# Redesigning a three-helix minibinder against Cmr5

The target is the CRISPR type III-B/RAMP module-associated protein Cmr5 from Treponema.

Target sequence: MAIQTKQQKRAEFALKSLDKYKDSGVPSTYATFIVGMPNMILSNGLGQSLAFLKAKSSKKEREFVFGILKSYLQKEFSSSFANVKDDFDFLSRINSISQSEYIKMQEEVLRMLEWLKRYARAFEGAKDSEQ

Starting binder: SAARYARERHILGNSAQQLAFAADNPEWFAENGGKDLEAFLEVLTRMAERAGLSPEIYREFEQMIRDFRRAHQ

A model of the two together, with the target as the first chain:
């Protein structure tokens, strides 16, 4: 079915997004932040969440997630982001699209994020252990 | 034109919602002595610059930012 094919593509993108941590493990701060992202987007909106991440991009986990979401949206909604010049242009495009396109983007991001948070938890680096 | 004006009002409305988001979540923007809030306002300003707004609407955007800063000093 087309839905299963889309889920495979979402899962593949999410897994590849964590590829640099495949052997070393996803840092716990990154995993915790990723796990919270779906609720942030549901509560506050896609555009607000992306602008917030950009504003806080001096923090590595926020820059990391911003890059993943931007890349995914540019891949899945390429016509909406044709000739984007920089991150502010990218964000500006999200402010200008129709409500129906915005809802589609937000839903698609949320579906991909469910895979990303599962993989981030699964590949989270080892925590200190006690005897 | 009416269609362009409506699009620019839509963008301005989304900017207002971004400011409301910041006002509703002060703990997320209180870090670093208010630097995070200023960074957020700068992101909004750069987004508005990319939007190609008419001078009238851009001045209205700038006034929203000034009013927000005044209210949150």

Structures and changes in binding alike came from a computational model judging predicted interfaces; none of them was measured.

## Helix 3 and the ground around F52

Round 1 made a single replacement, R50S. With it made, binding to the target was predicted to be poorer, so the starting design stayed as the reference. R50 sits on the binder's helix 3, where it formed a salt bridge with target D86 and lay against F88 and D89. S50 kept only the contact with D89. The likely reason is lost charge: serine is short and neutral, and cannot pair with an acid as arginine does.

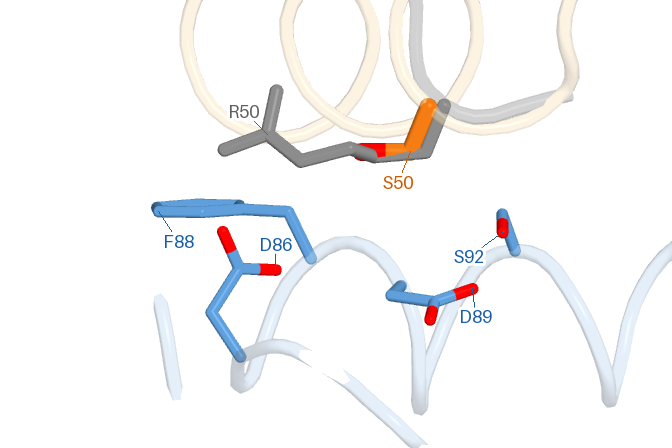
Close-up of R50S with target residues D86, F88, D89 and S92; the old side chain is gray, the new one orange and the target's residues blue. These views use one predicted model apiece and draw its polar contacts as dashes; some don't hold up in repeat predictions, and the text doesn't count them.

Round 2 combined Q17L on helix 1 with F40W on helix 3. Modelled in complex with the target, the double variant was seemingly a much weaker binder, and the reference did not change. L17 touched target Q48 as lightly as Q17 had, and W40 still packed against A51, F52 and A55. The losses lay elsewhere: H10 came away from S96, Q18 lost its hydrogen bond to the backbone of G47, and W28 left N44. Perhaps the bulkier tryptophan disturbed the fit, but the pair was not separated.

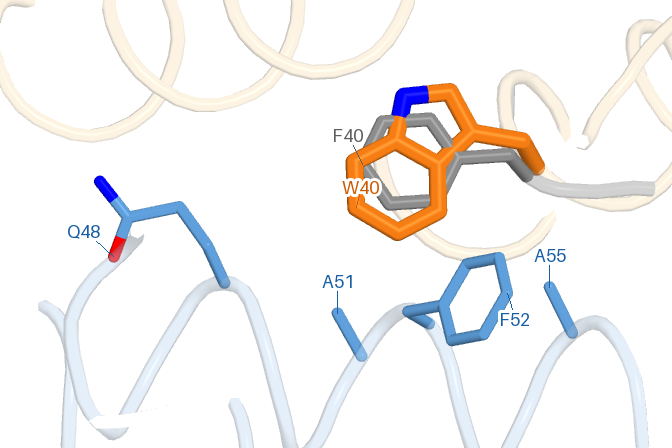
Close-up of F40W with target residues Q48, A51, F52 and A55.

Round 3 examined Q17E alone. Predicted binding was essentially unaffected by it, and the reference was kept. Residue 17 only grazes target Q48, and E17 did the same, although W28 lost its contact with N44. A side chain with so little contact probably has little to lose, even when it gains a negative charge.

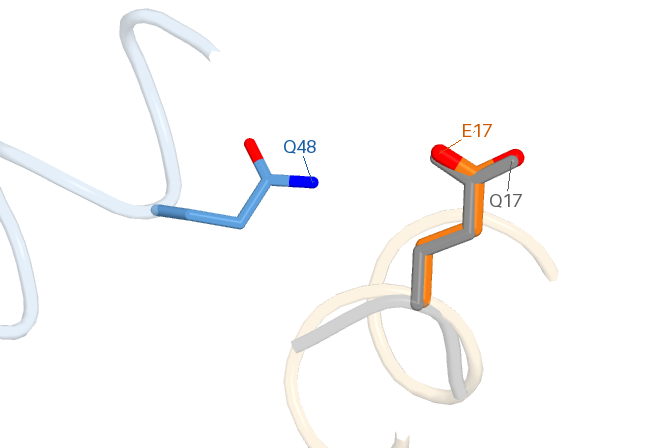
Close-up of Q17E with target residue Q48.

Round 4 joined F21Y on helix 1 to F29L on helix 2. When it came to this pair, predicted binding got much worse, and the reference stood. F21 had packed against target N44, Q48 and F52; Y21 kept the first two but lost F52. F29 had also packed on F52, and L29 made no steady contact with the target. W28 shifted as well, trading N44 and its backbone hydrogen bond to K56 for packing on A55 and K56. The shared loss at F52 suggests that this aromatic ring needs apolar partners, though the two replacements cannot be judged apart.

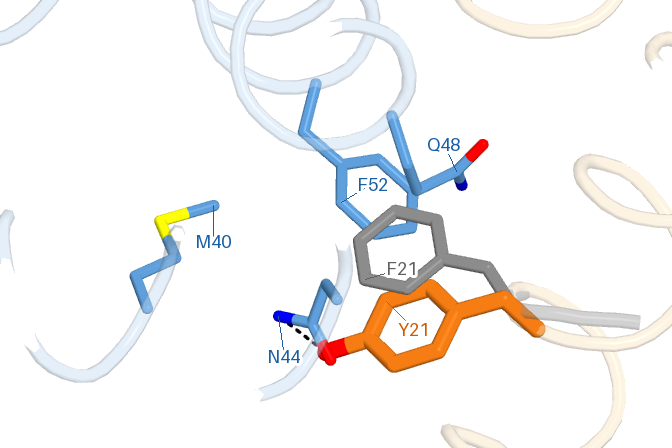
Close-up of F21Y with target residues M40, N44, Q48 and F52.

Round 5 paired F21N with V43A. Relative to the reference, the pair made the predicted interaction much weaker, so it was not carried forward. The model no longer placed either residue with confidence, so no new contacts can be read. What was at stake is clear enough: F21's packing on N44, Q48 and F52, and that of V43, on helix 3, against A51, K54, A55 and F88. Both replacements remove apolar surface, which may explain the drop, but the share of each is unknown.

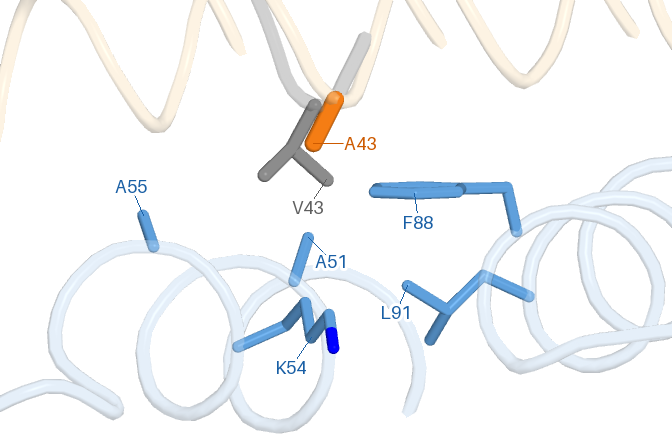
Close-up of V43A, laid onto the earlier design's pose, with target residues A51, K54, A55, F88 and L91.

## The N25 loop and helix 1

Round 6 brought together N25K, in the loop after helix 1, and A51F, near the end of the binder's helix 3. With both made, binding was predicted to be far poorer, and the reference remained. K25 did find new partners, packing on target I103 and E107 and forming a salt bridge with E107. F51, however, had no steady contact with the target, and H10 and I11 lost their contacts at S96 and I97. The new salt bridge seemingly did not make up for the contacts lost at the other end of helix 1.

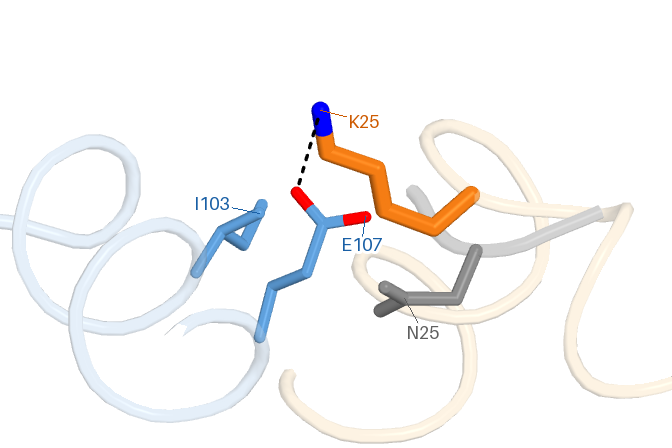
Close-up of N25K, with the old binder laid onto the new pose, and target residues I103 and E107.

Round 7 set N25Q beside F40N. The variant, modelled with the target, was seemingly a far weaker binder, and the reference was unchanged. Neither new side chain was placed with confidence. N25 had only brushed target N44, whereas F40 had packed on A51, F52 and A55. Putting a polar asparagine against that largely apolar patch is the more plausible cause, though the pairing leaves it unproven.

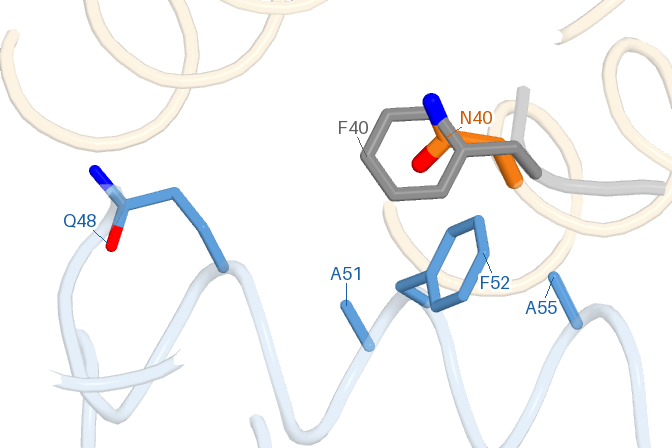
Close-up of F40N, laid onto the earlier design's pose, with target residues Q48, A51, F52 and A55.

Round 8 examined N14Q on helix 1 together with M47N on helix 3. Predicted binding was strongly diminished by the pair, which was set aside. N14's side chain had hydrogen-bonded to the backbone of target N95, while M47 had packed on L91 and S92 and made a backbone hydrogen bond to S92. Neither replacement was placed with confidence. Asparagine is a poor apolar substitute for methionine beside L91, which may have contributed.

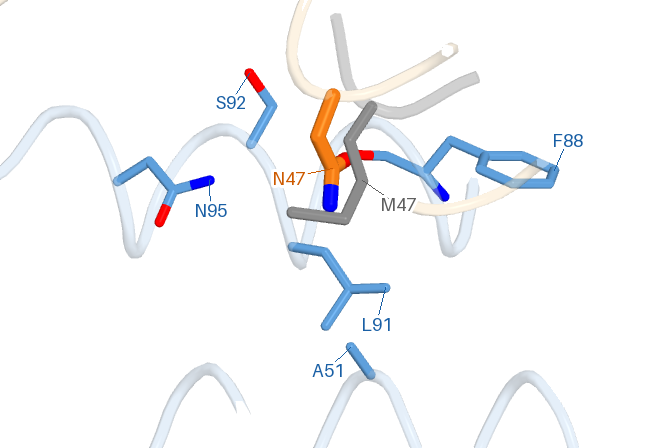
Close-up of M47N with target residues A51, F88, L91, S92 and N95.

Round 9 replaced one residue on helix 1, Q18L. Predicted binding got better, and L18 was carried forward into a new reference. Q18 had packed on target Q48 and hydrogen-bonded to the backbone of G47. L18 gave up that bond but kept the packing, while nearby S15 gained a hydrogen bond to N95. Leucine may suit this spot because it packs without bringing a polar group that needs a partner.

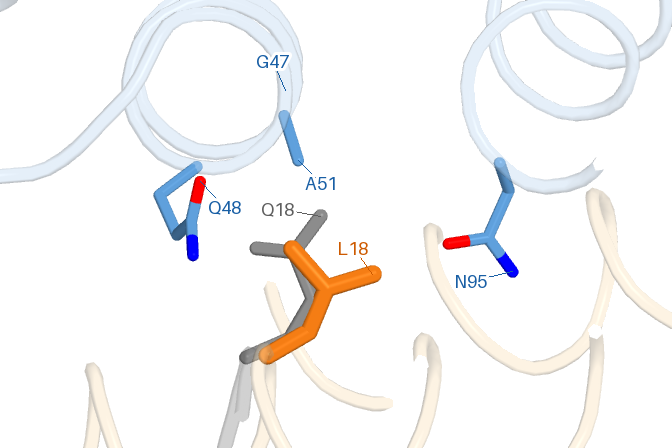
Close-up of Q18L with target residues G47, Q48, A51 and N95.

## K56 and the apolar face of A51 and A55

Round 10 made D36L, at the start of helix 3. Relative to the new reference, it made the predicted interaction much weaker, and D36 was retained. D36 had packed on target K56 and formed a salt bridge with it. L36 was not placed with confidence, but leucine carries no charge and cannot form that bridge, which probably accounts for much of the loss.

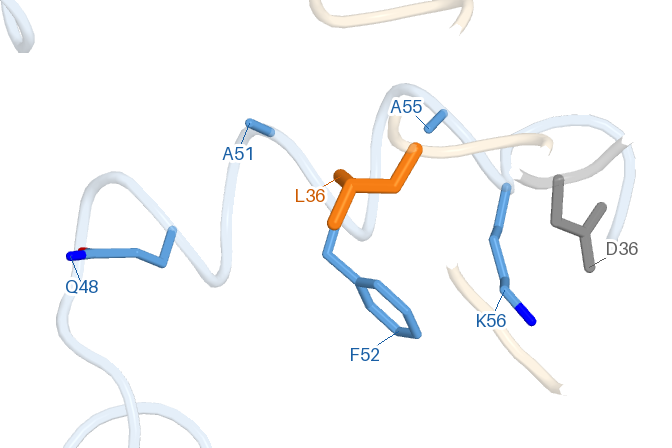
Close-up of D36L, laid onto the earlier design's pose, with target residues Q48, A51, F52, A55 and K56.

Round 11 combined L18K with F40H. With both in place, binding was predicted to be far poorer, so L18 and F40 stayed. K18 actually contacted more of the target than L18 had, packing on G47, Q48 and A51 and hydrogen-bonding to N95. H40, by contrast, only skimmed A51 and A55 and lost F52, and W28 lost N44. The smaller, more polar histidine seems a poor stand-in for phenylalanine here, although L18K may also have done harm.

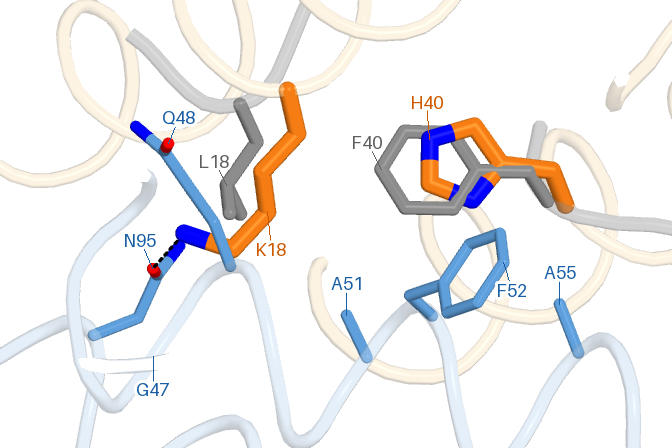
Close-up of L18K and F40H with target residues G47, Q48, A51, F52, A55 and N95.

## The S96 to Q99 loop, helix 2 and L91

Round 12 joined H10Y on helix 1 to W28L on helix 2. Modelled in complex with the target, the double variant was seemingly a stronger binder, and both replacements entered the reference. H10 had packed on S96 and hydrogen-bonded to the backbone of I97; Y10's side chain bonded to the backbones of both I97 and Q99. L28 kept W28's packing on M40 and F52 but lost N44 and the backbone hydrogen bond to K56. Around them, F21 gained M40, N25 gained a hydrogen bond to N44, and D36 no longer packed on K56. Tyrosine's added reach and leucine's smaller bulk may both have helped, but they were never tested apart.

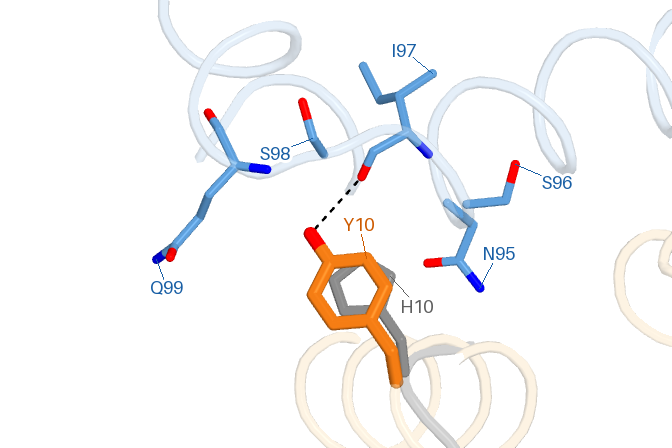
Close-up of H10Y with target residues N95, S96, I97, S98 and Q99.

Round 13 returned to helix 1 with Q17H. Predicted binding was unaffected by it, and Q17 was kept. H17 touched target Q48 as faintly as Q17 had, in keeping with a position near the edge of the contact.

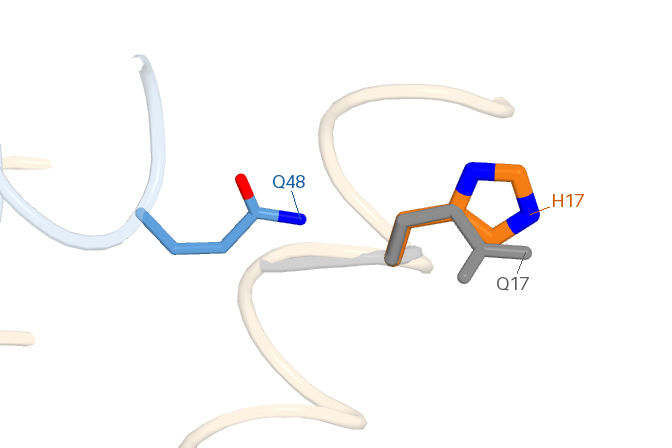
Close-up of Q17H with target residue Q48.

Round 14 tried M47K, alone this time. Predicted binding got much worse, and the reference held. In it, M47 packed on target L91, S92 and N95 and made a backbone hydrogen bond to S92. K47 was not placed with confidence. A charged side chain is probably unwelcome where methionine had lain against apolar L91.

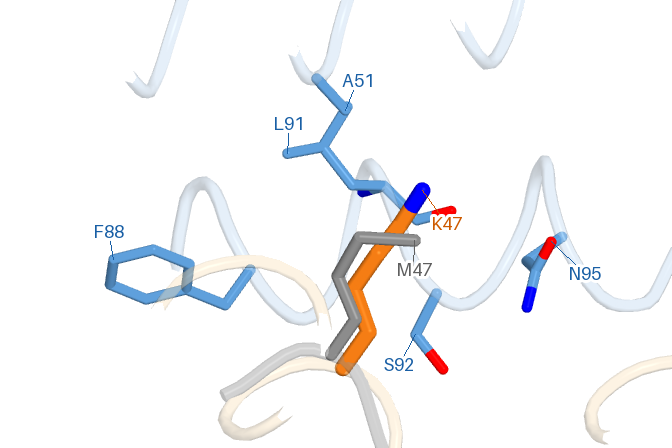
Close-up of M47K, laid onto the earlier design's pose, with target residues A51, F88, L91, S92 and N95.

## F88 and the N95 to Q99 stretch

Round 15 replaced R46 on helix 3, as R46M. Relative to the reference, it made the predicted interaction neither stronger nor weaker, and R46 was kept. Both side chains packed on target F88, so the contact seems to depend on a long side chain more than on charge. N25's hydrogen bond to N44 disappeared without visible cost.

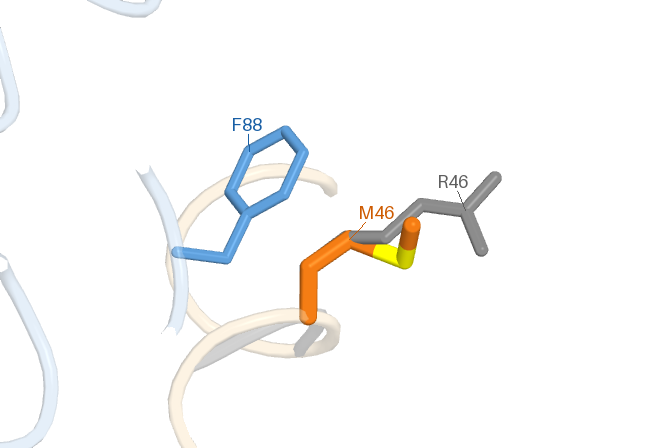
Close-up of R46M with target residue F88.

Round 16 paired Y10R with N14M on helix 1. With both made, binding was predicted to be far poorer, and neither was kept. Y10's bonds to the backbones of I97 and Q99 gave way to a single one from R10 to the backbone of S96. M14 packed on N95 but, lacking a polar group to replace asparagine's, lost the hydrogen bond to its backbone. S15 and M47 also lost their contacts with N95. The fall probably reflects this thinning of polar contacts, without showing which replacement mattered more.

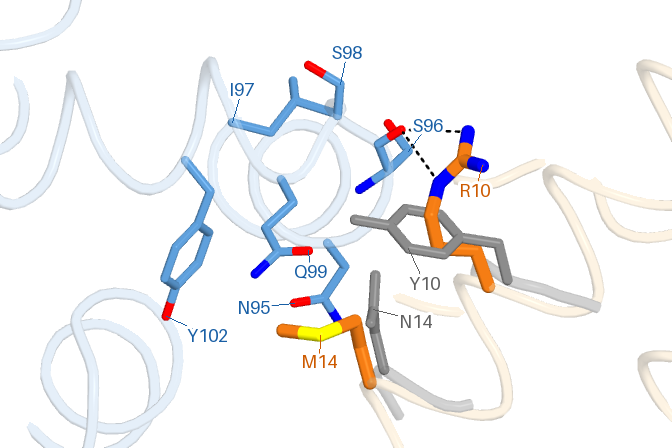
Close-up of Y10R and N14M with target residues N95, S96, I97, S98, Q99 and Y102.

Round 17 combined S15E on helix 1 with R46F on helix 3. The variant was seemingly a far weaker binder in the model, and the reference stood. S15 had hydrogen-bonded to target N95 and R46 had packed on F88; neither new side chain was placed with confidence. The contacts do not explain the size of the drop or which replacement caused it.

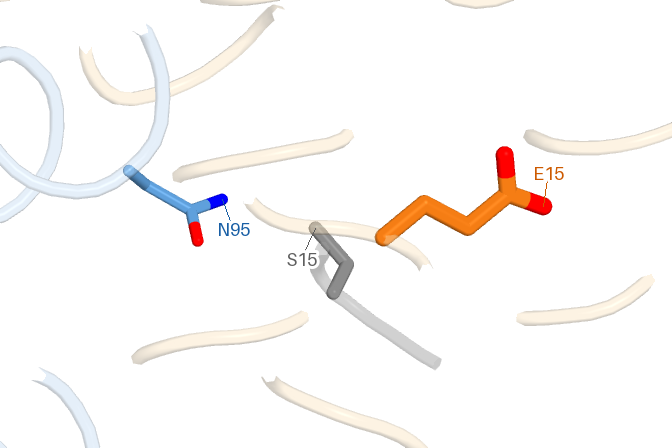
Close-up of S15E, laid onto the earlier design's pose, with target residue N95.

## The charged rim at D86 and K56

Round 18 examined R50K. Predicted binding was unaffected by it, and R50 was retained. K50 kept the salt bridge with target D86 and the packing on F88 and D89. Together with the loss seen for R50S, this suggests that a long, positively charged side chain is what counts here.

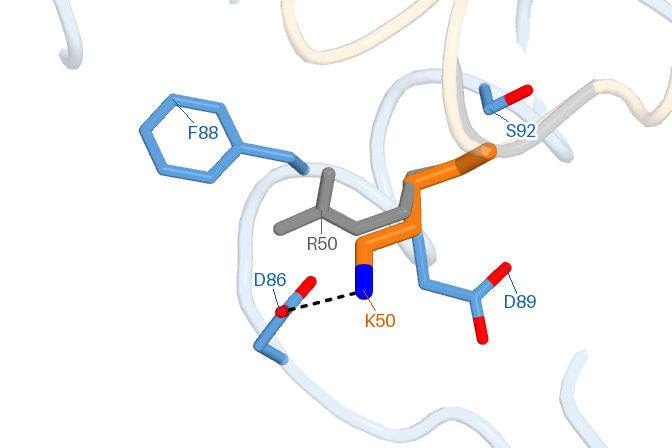
Close-up of R50K with target residues D86, F88, D89 and S92.

Round 19 made E31D, in the loop before helix 3. Predicted binding stayed where it was, and E31 was kept. E31 had bridged to K56 in the starting design, but in the reference it barely reached that lysine, and D31 did no more. The negative charge was preserved, and N25's hydrogen bond to N44 was again lost without apparent cost.

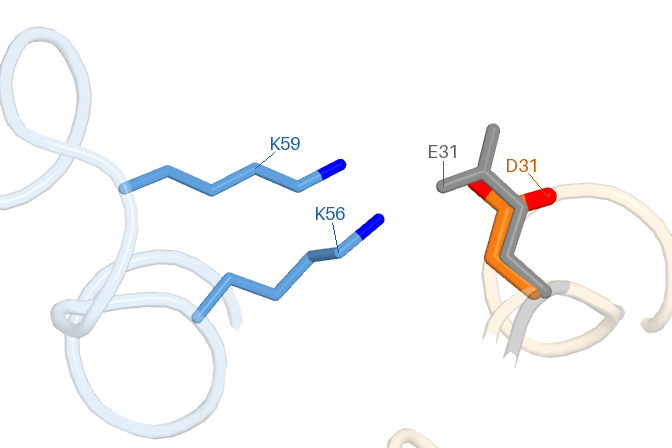
Close-up of E31D with target residues K56 and K59.

The best design overall was therefore the one that emerged from round 12, carrying H10Y, Q18L and W28L. It was predicted to bind far better than the starting design.

Final binder: SAARYARERYILGNSAQLLAFAADNPELFAENGGKDLEAFLEVLTRMAERAGLSPEIYREFEQMIRDFRRAHQ

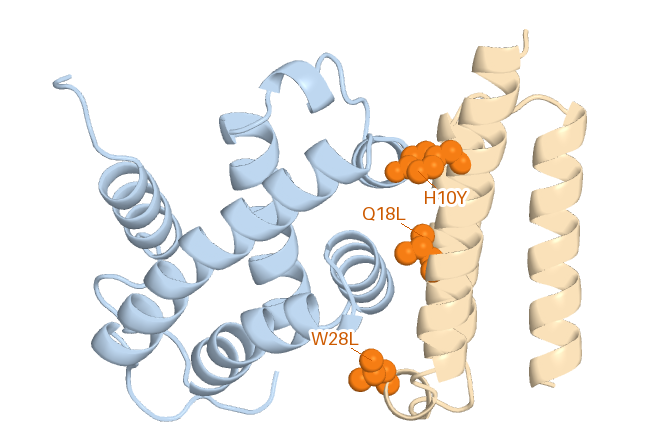
The whole final complex, with the target in pale blue, the binder in pale orange and the side chains that differ from the start as orange spheres.

## What this target wants from a binder

The predictions favor an apolar core on the binder, set against target M40, A51, F52, A55, F88 and L91. Methionine at 47 is the best supported part of it, since lysine alone there was costly. Phenylalanine at 40 outlasted tryptophan, asparagine and histidine, and phenylalanine at 21 outlasted tyrosine and asparagine, but always in paired rounds, so those preferences are likely rather than settled. The same doubt covers F29 and V43. Leucine is favored at 18 on its own evidence, and at 28 only alongside Y10.

Charge belongs at the rim. The predictions favor an acid at 36 facing K56, and a long basic side chain at 50 facing D86, where lysine serves as well as arginine. Around N95 to Q99 they favor side chains that can hydrogen-bond to the target's backbone, tyrosine at 10 and asparagine at 14, though neither was tested alone.

Position 17 tolerates glutamate or histidine, 46 accepts methionine, and 31 accepts aspartate, so these are places to adjust other properties of the binder. What the predictions advise against is a charge beside L91, a neutral residue at 36 or a short neutral one at 50, and, more tentatively, polar replacements in the packing around F52.